# Antibody substitutions against a BrnT family toxin

The target was a bacterial BrnT family toxin.

Target sequence: MKFEWDEEKNKTNQIKYGISFDVAREIFDDPFTLSFLDERFNYLEERWISIGQSKNDKIIVVAHLFYNEKGEEIIRIISARKATQKERKAYEKI

Starting antibody Fv, numbered sequentially along each chain: VH: QVQLVQSGAEVKKPGASVKVSCKASGYTYTKHIDHWVRQAPGQGLEWMGYISSDGGRTSYHQNFKDRVTMTRDTSISTAYMELSRLRSDDTAVYYCARNSDGLPIRDLIYIWGQGTTVTVSS VL: DIVMSQSPSSLSASVGDRVTITCKSSQSLLLDFYGVFMLAWYQQKPGKSPKLLIYWASKRASGVPDRFSGSGSGTDFTLTISSLQPEDFATYYCQQYYSGHTFGQGTKLEIK

Predicted structure:
């Protein structure tokens, strides 16, 4: 599993939401991360939403792509923000 | 592709315990959840619980909470389910199952082992 | 626990028929902020482990033929087989994964 992102988007995400994509990637080490396809819009690429816990116990919502390239699975991080109360409750139902 | 291979059939007496193993082979992700589901003869599917891939978290259905223990040996990619104080109505096929072979969908039961028949009789 | 009720308990149909199986949950399975339903369908043939067909109520799992489709919303869900094939003889289960895990009691499909 590889991770990639646009570094300029990482910087603007830190300014807007206070979350770096390095922190956002931590949720993919959480086996309880809640992931599903985002079909709310007609994206050109298949988009995912993942809700998981960072190392410092923040619940983070990450918008990302998931694809296979030359036999390697890749997560491309697009944005990351803190979970809303509803999203946190959905994650915590475990 | 991941395959889940379970231990062989077991015959037990009431009051005994059984420990079923589930070994992952092929390409294996380290961040997943292993579920356990059983099916009594002629009956439907009954979820028993899960264990996280690091072995640090378990969740057991209330019907099994006092009798089931789920563990892992990460060095051999093997999950275990032990059910104690067996009764005749514990006779069932026991399945291990995994939530994904890719990006995990936490509570989805996707990849199934072949099942382990446990017969509890006097 | 969320109760899952399937209908019918069994049915017989001919090859080529359109078959519909229904599943009701005791409460909504909607994750409303993303519009997904936490509902799956499984096929189980005699002597075999279950096989995932549908998840999120309508998403086909990898390798599942196009004749299988899922629909529904809220508490009412359907599995449809648009043109029944001989290999579709099986028992079908719905399963909620919104809060805990519960399976429906199953629908046995027999082919005439």
């Amino acid at each position: 599993m590889k991770f990639e992102w646009d570094e300029e988007k990482n910087k603007t995400n830190q300014i807007k939401y206070g979350i770096s994509f390095d922190v956002a990637r931590e949720i993919f080490d959480d086996p309880f991360t809640l992931s599903f396809l985002d079909e709310r819009f007609n994206y050109l690429e298949e988009r995912w939403i993942s809700i998981g816990q960072s190392k410092n116990d923040k619940i983070i919502v990450v918008a990302h792509l998931f694809y296979n390239e030359k036999g390697e699975e890749i997560i491309r991080i697009i944005s990351a923000r803190k979970a809303t109360q509803k999203e946190r409750k959905a994650y915590e139902k475990i | 592709q991941v395959q889940l291979v379970q231990s062989g059939a077991e015959v037990k007496k009431p009051g005994a315990s059984v420990k079923v193993s589930c070994k992952a082979s092929g390409y294996t992700y380290t961040k997943h959840i292993d579920h356990w589901v059983r099916q009594a003869p002629g009956q439907g599917l009954e979820w028993m619980g899960y264990i996280s891939s690091d072995g640090g978290r378990t969740s057991y259905h209330q019907n099994f909470k006092d009798r089931v223990t789920m563990t892992r040996d990460t060095s051999i990619s093997t999950a275990y389910m032990e059910l104690s104080r067996l009764r005749s109505d514990d006779t069932a096929v026991y399945y291990c199952a995994r939530n994904s072979d890719g990006l995990p969908i936490r509570d989805l039961i996707y990849i199934w082992g072949q099942g382990t028949t446990v017969t509890v009789s006097s | 626990d969320i109760v899952m009720s399937q209908s019918p308990s069994s049915l017989s149909a001919s090859v080529g028929d359109r078959v519909t199986i229904t599943c009701k949950s005791s409460q909504s399975l909607l994750l409303d902020f993303y519009g997904v339903f936490m509902l799956a369908w499984y096929q189980q043939k005699p002597g075999k482990s279950p096989k995932l067909l549908i998840y999120w109520a309508s998403k086909r799992a990898s390798g599942v033929p196009d004749r299988f489709s899922g629909s529904g919303s809220g508490t009412d869900f359907t599995l449809t087989i648009s043109s029944l094939q001989p290999e579709d003889f099986a028992t079908y289960y719905c399963q909620q994964y919104y809060s805990g895990h519960t399976f429906g009691q199953g629908t046995k499909l027999e082919i005439k």

All structures and outcomes below were predicted by computation, and real binding may differ.

## Heavy-chain G102S

Heavy-chain Gly102 in CDR-H3, which grazed target Phe66 and Glu73, became serine. The mutant scored above the starting design and was carried forward. Ser102 made no stable target contact, but heavy-chain Asp54 and Pro104 now met target Pro31 and Trp48, respectively. Heavy-chain Arg106 gained a hydrogen bond to the target Phe28 backbone and lost one to Ala90. Replacing the flexible glycine may have favored a better loop shape.

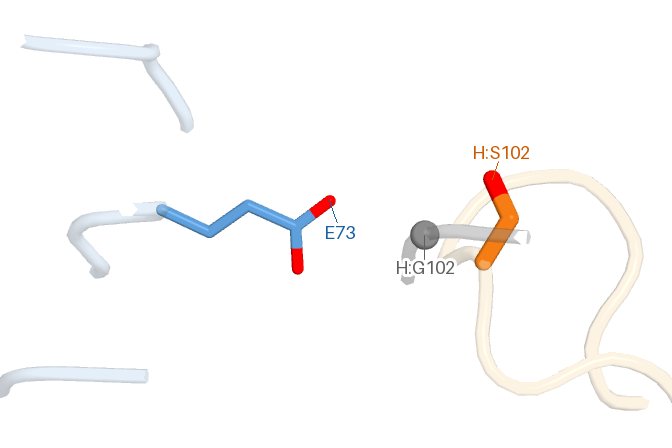
Heavy-chain G102S near target Glu73, with the old residue gray, the new side chain orange and the target blue. In every panel, a dashed line is a polar contact in that particular model; the description keeps to bonds found in a majority of the models.

## Light-chain L31N

Asparagine replaced light-chain Leu31, a CDR-L1 residue that rested against target Phe36. This scored far below the best design so far. Asn31 found no lasting contact, and light-chain Tyr34 lost its hold on target Glu87. A polar amide was probably a poor substitute for leucine against an aromatic ring.

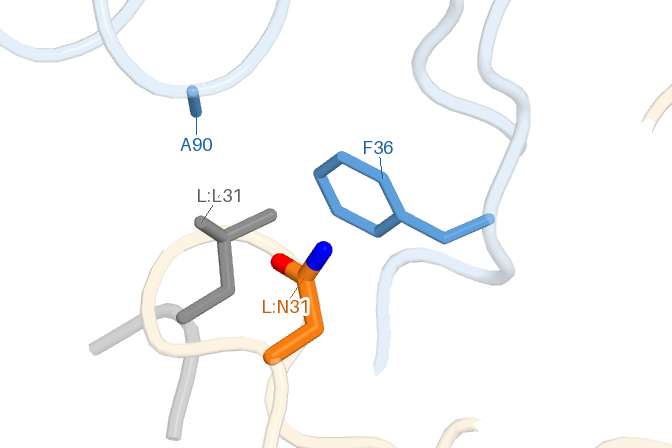
Light-chain L31N with target Phe36 and Ala90.

## Heavy-chain I33E

Heavy-chain Ile33 in CDR-H1 lay against target Pro31 and Phe32 and was changed to glutamate. The mutant scored far below the best design so far. It could not be placed reliably on the target, so its contacts were unknown. Burying a negative charge against these nonpolar rings would plausibly be costly.

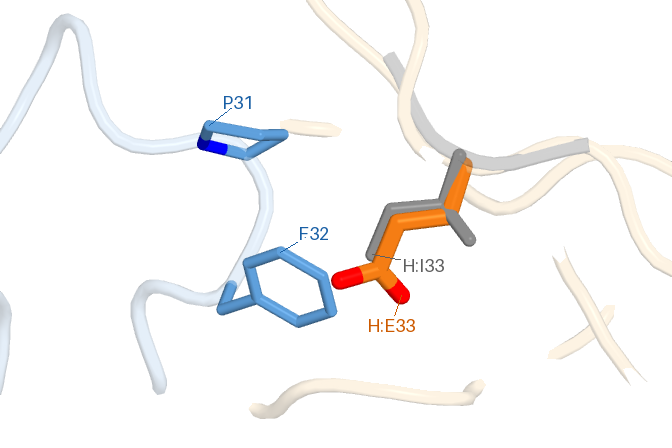
Heavy-chain I33E, superimposed on the earlier design's pose, with target Pro31 and Phe32.

## Light-chain H101R

Light-chain His101 in CDR-L3, which had no consistent target contact, became arginine. Scoring above the best design so far, this substitution was kept. Arg101 only brushed target Ile94, while heavy-chain Arg106 added a hydrogen bond to the target Asp30 backbone. Ile94 ends the target chain, so attraction to its terminal carboxylate may have helped, though the contacts did not establish this.

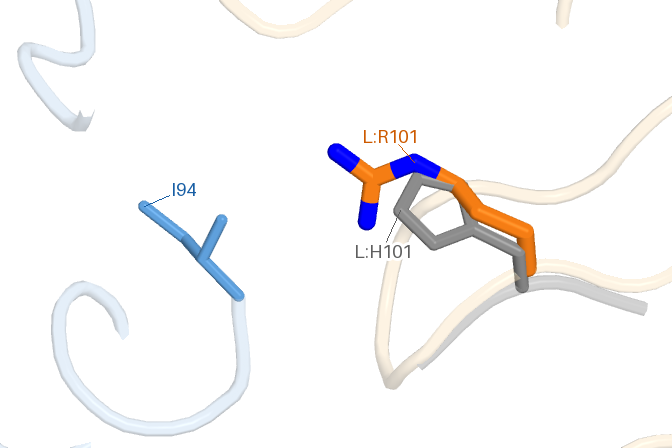
Light-chain H101R beside target Ile94.

## Heavy-chain I33R

Arginine was tried in place of heavy-chain Ile33, which covered target Pro31 and Phe32. The result scored below the best design so far. Arg33 still touched Phe32, but both it and heavy-chain Lys31 were out of contact with Pro31, and heavy-chain Arg106 lost its bond to target Asp30. With either charge unfavorable, this site appeared to prefer a compact hydrophobic side chain.

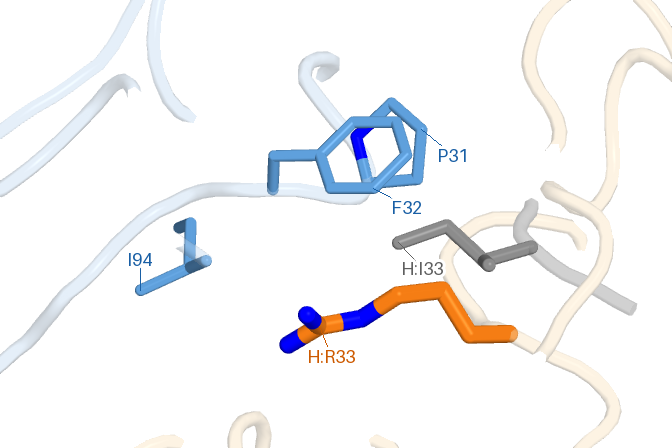
Heavy-chain I33R with target Pro31, Phe32 and Ile94.

## Light-chain Y98Q

Light-chain Tyr98 in CDR-L3, which lay along target Lys93 and hydrogen-bonded to it, became glutamine. The mutant scored about level with the best design so far and was not kept. Gln98 made only glancing contact with target Ala90 and Lys93, while light-chain Tyr34 gained contacts with target Arg40 and Arg81. Either the Lys93 interaction mattered little or those gains offset its loss.

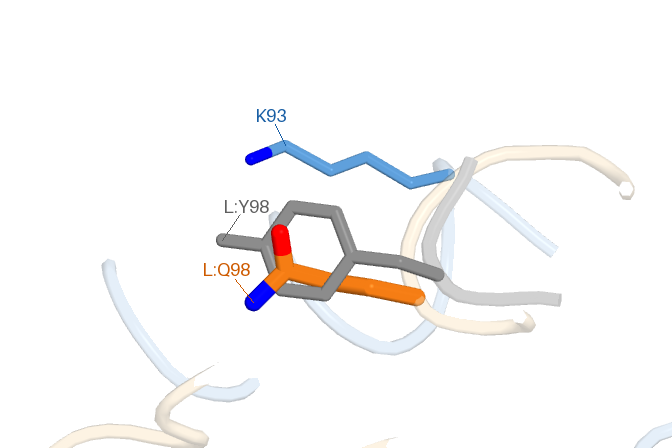
Light-chain Y98Q next to target Lys93.

## Heavy-chain R106Y

Tyrosine replaced heavy-chain Arg106 in CDR-H3, which touched target Pro31 and hydrogen-bonded to the backbone of Phe28 and Asp30. This mutant scored far below the best design so far. Tyr106 merely skimmed Phe28. Arginine can donate hydrogen bonds to several backbone carbonyls at once, and a neutral, rigid ring probably suited this site less well.

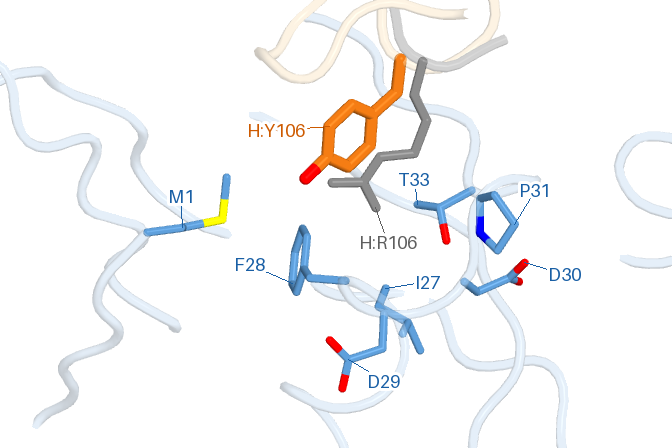
Heavy-chain R106Y among target residues including Phe28, Asp29, Asp30 and Pro31.

## Heavy-chain D107N

Heavy-chain Asp107, a CDR-H3 residue in contact with target Leu34, became asparagine. It scored above the best design so far and was retained. Asn107 hydrogen-bonded to the target Phe32 backbone and touched Ile94, while neighboring heavy-chain Arg106 gained a bond to target Thr33. The likely advantage was an amide that, unlike aspartate's carboxylate, could donate a hydrogen bond and be buried without a charge.

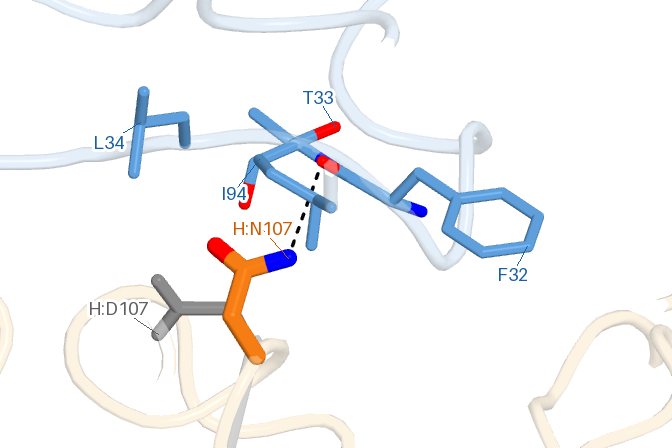
Heavy-chain D107N with target Phe32, Thr33, Leu34 and Ile94.

## Heavy-chain N107E

The new heavy-chain Asn107, which engaged target Ile94 and the Phe32 backbone, was exchanged for glutamate. The mutant scored below the best design so far, so asparagine stayed. Glu107 gave up those contacts and leaned on target Leu34, as aspartate had. The similar behavior of the two acids suggested that charge or the missing donor mattered more than length.

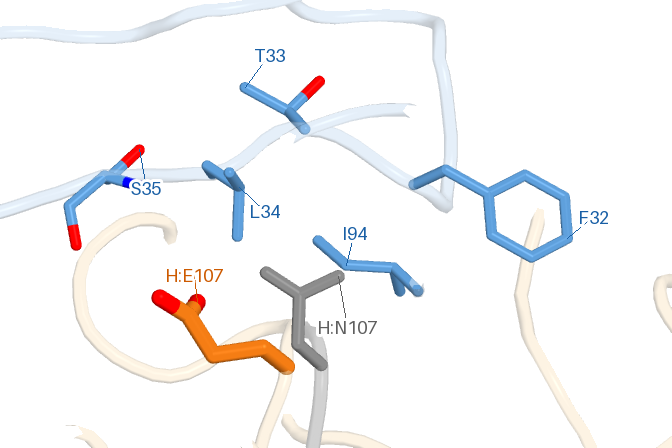
Heavy-chain N107E alongside target Phe32 through Ser35 and Ile94.

## Heavy-chain L103Q

Glutamine replaced heavy-chain Leu103 in CDR-H3, which sat among target Phe28, Thr33, Ser35 and Phe66. This scored about the same as the best design so far, and leucine remained. Gln103 still met both phenylalanines, reached target Met1, and hydrogen-bonded to Ser35 and, through its own backbone, Glu73. Heavy-chain Arg106, however, lost its bonds to target Asp30 and Thr33, so gains and losses may have cancelled.

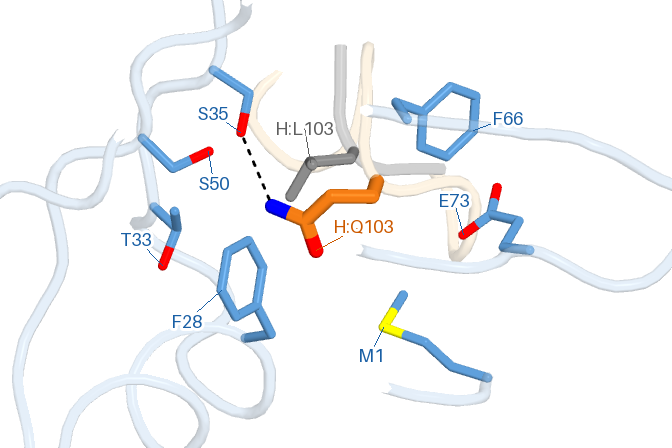
Heavy-chain L103Q with target residues including Met1, Phe28, Ser35, Phe66 and Glu73.

## Light-chain Y34V

Light-chain Tyr34 in CDR-L1 contacted target Phe36, Arg40, Ile49 and Glu87, with hydrogen bonds to Arg81 and Glu87. Its valine mutant scored roughly on a par with the best design so far and was set aside. Val34 kept only Phe36 and Ile49, while light-chain Phe33 and Met38 picked up target Ile51 and Phe36, respectively. Hydrophobic contact may have counted for more here than the tyrosine's hydrogen bonds.

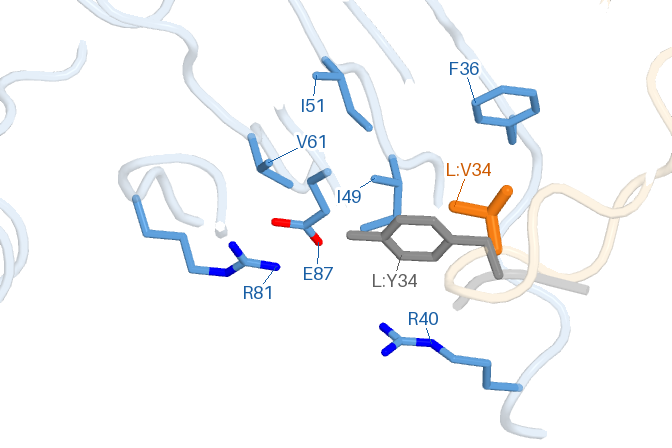
Light-chain Y34V with target residues including Phe36, Arg40, Ile49, Arg81 and Glu87.

## Light-chain F33Y

Light-chain Phe33 in CDR-L1, which rested on target Lys86, became tyrosine. The mutant scored above the best design so far and took its place. Tyr33 lay against target Arg40 and hydrogen-bonded to it, and light-chain Trp56 gained a bond to the target Ser35 backbone. The added hydroxyl probably gave the ring a polar anchor that phenylalanine lacked.

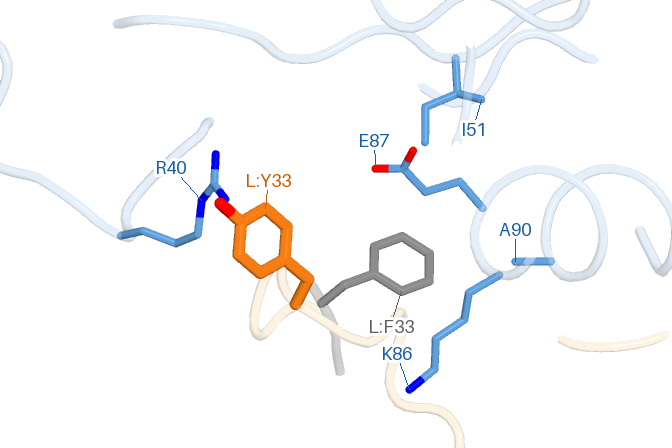
Light-chain F33Y with target Arg40, Ile51, Lys86, Glu87 and Ala90.

## Heavy-chain H32W

Tryptophan replaced heavy-chain His32, a CDR-H1 residue in faint contact with target Pro31. It scored about level with the best design so far and was not adopted. Trp32 touched Pro31 just as lightly, suggesting that the larger ring added no useful contact surface.

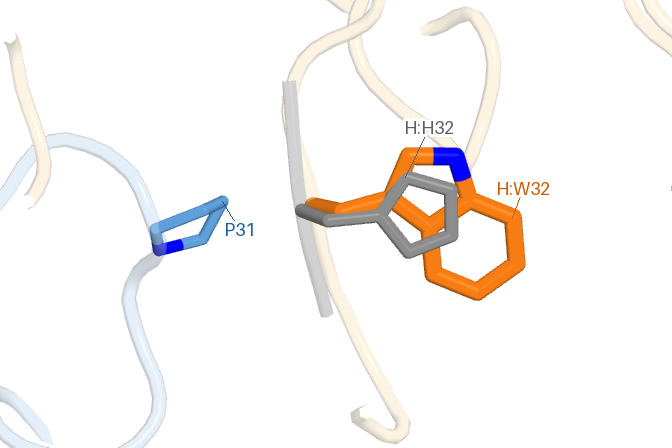
Heavy-chain H32W near target Pro31.

## Heavy-chain S102M

Heavy-chain Ser102, still without a stable target partner, became methionine. This scored much the same as the best design so far, and serine stayed. Met102 also made no lasting contact, which fitted the idea that the earlier gain came from removing glycine and depended little on the replacement.

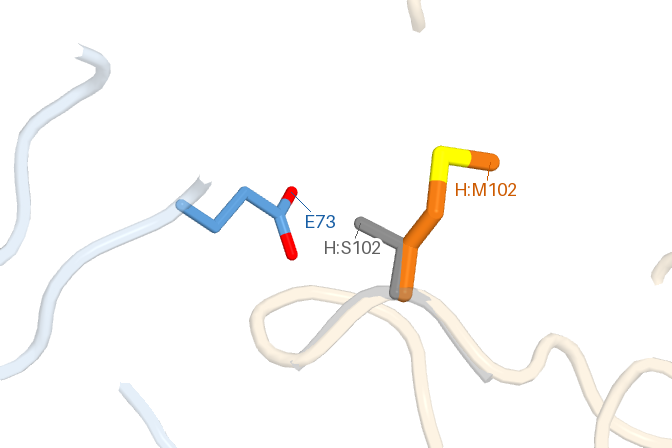
Heavy-chain S102M near target Glu73.

## Heavy-chain N99I

Heavy-chain Asn99 in CDR-H3, which just reached target Pro31, was changed to isoleucine. The mutant scored below the best design so far. Ile99 made fuller contact with Pro31, but heavy-chain Arg106 lost its bond to target Asp30, and heavy-chain Asn107 let go of target Phe32. The branched, nonpolar side chain may have disturbed the loop that positioned them.

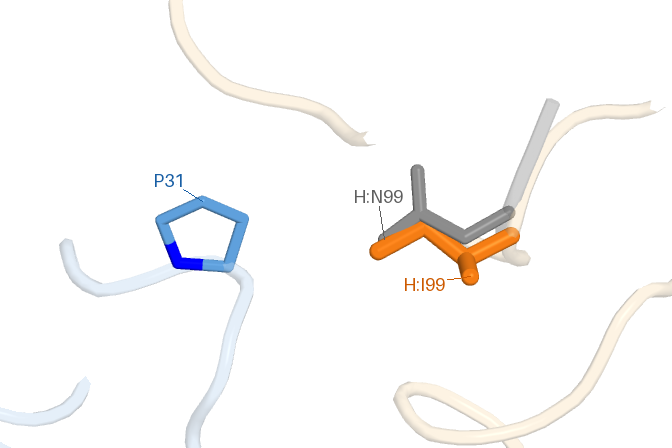
Heavy-chain N99I beside target Pro31.

## Heavy-chain R106Y alongside Asn107

Heavy-chain Arg106, still on target Pro31 and the Phe28 and Asp30 backbone, was changed to tyrosine in a design that now carried heavy-chain Asn107 and light-chain Tyr33. It again scored far below the best design so far. This time Tyr106 preserved the backbone bonds and lay against target Asp30, Pro31 and Thr33. However, heavy-chain Asn107 lost target Phe32, and light-chain Trp56 lost target Leu34. Those backbone bonds were apparently insufficient, and arginine's charge or shape probably mattered in both backgrounds.

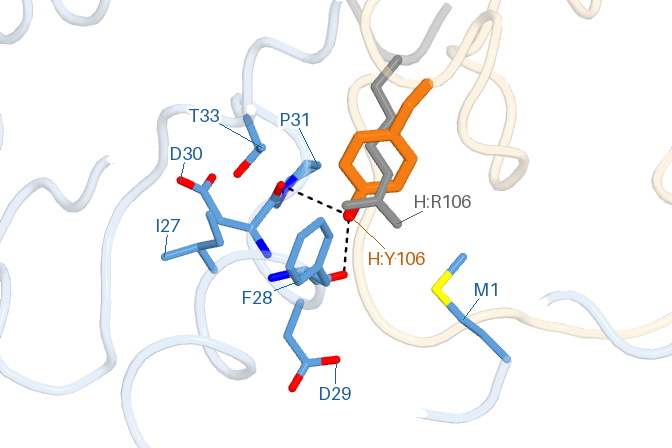
Heavy-chain R106Y with target residues including Phe28, Asp30, Pro31 and Thr33.

## Heavy-chain G102S and D107N with light-chain F33Y and H101R

The best design overall combined these four substitutions. It scored far above the starting design, and its interface was predicted with confidence.

Final sequence: VH: QVQLVQSGAEVKKPGASVKVSCKASGYTYTKHIDHWVRQAPGQGLEWMGYISSDGGRTSYHQNFKDRVTMTRDTSISTAYMELSRLRSDDTAVYYCARNSDSLPIRNLIYIWGQGTTVTVSS VL: DIVMSQSPSSLSASVGDRVTITCKSSQSLLLDYYGVFMLAWYQQKPGKSPKLLIYWASKRASGVPDRFSGSGSGTDFTLTISSLQPEDFATYYCQQYYSGRTFGQGTKLEIK

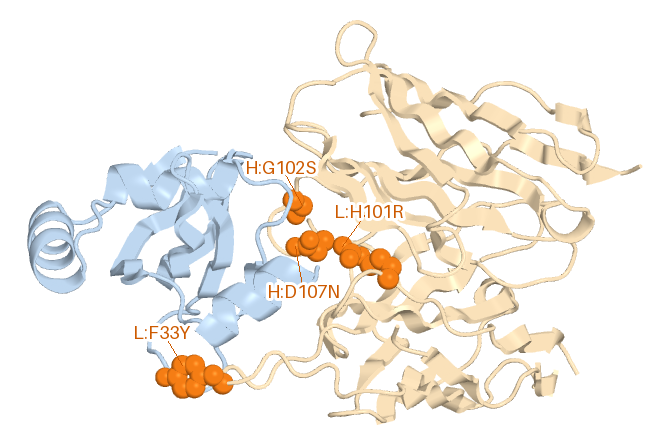
The whole final complex, with the target pale blue, the antibody pale orange and side chains that differ from the start as orange spheres.

## What the predictions favored

The modelled interface centered on the target stretch from Phe28 to Phe36. Along its backbone, the predictions favored heavy-chain Arg106 at target Phe28 and Asp30, and the neutral amide of heavy-chain Asn107 at target Phe32 and Thr33. For its nonpolar side chains they favored hydrophobic partners: heavy-chain Ile33 on target Pro31 and Phe32, and light-chain Leu31 on target Phe36. They also preferred light-chain Tyr33 at target Arg40, arginine at light-chain position 101, and serine or methionine over glycine at heavy-chain position 102.

Heavy-chain positions 32 and 103 and light-chain positions 34 and 98 each tolerated the one alternative tried, so extensive contacts did not always make a residue essential. The changes to avoid, by these predictions, were a charge at heavy-chain 33, an acid at heavy-chain 107, a polar amide at light-chain 31, isoleucine at heavy-chain 99 and tyrosine in place of heavy-chain Arg106.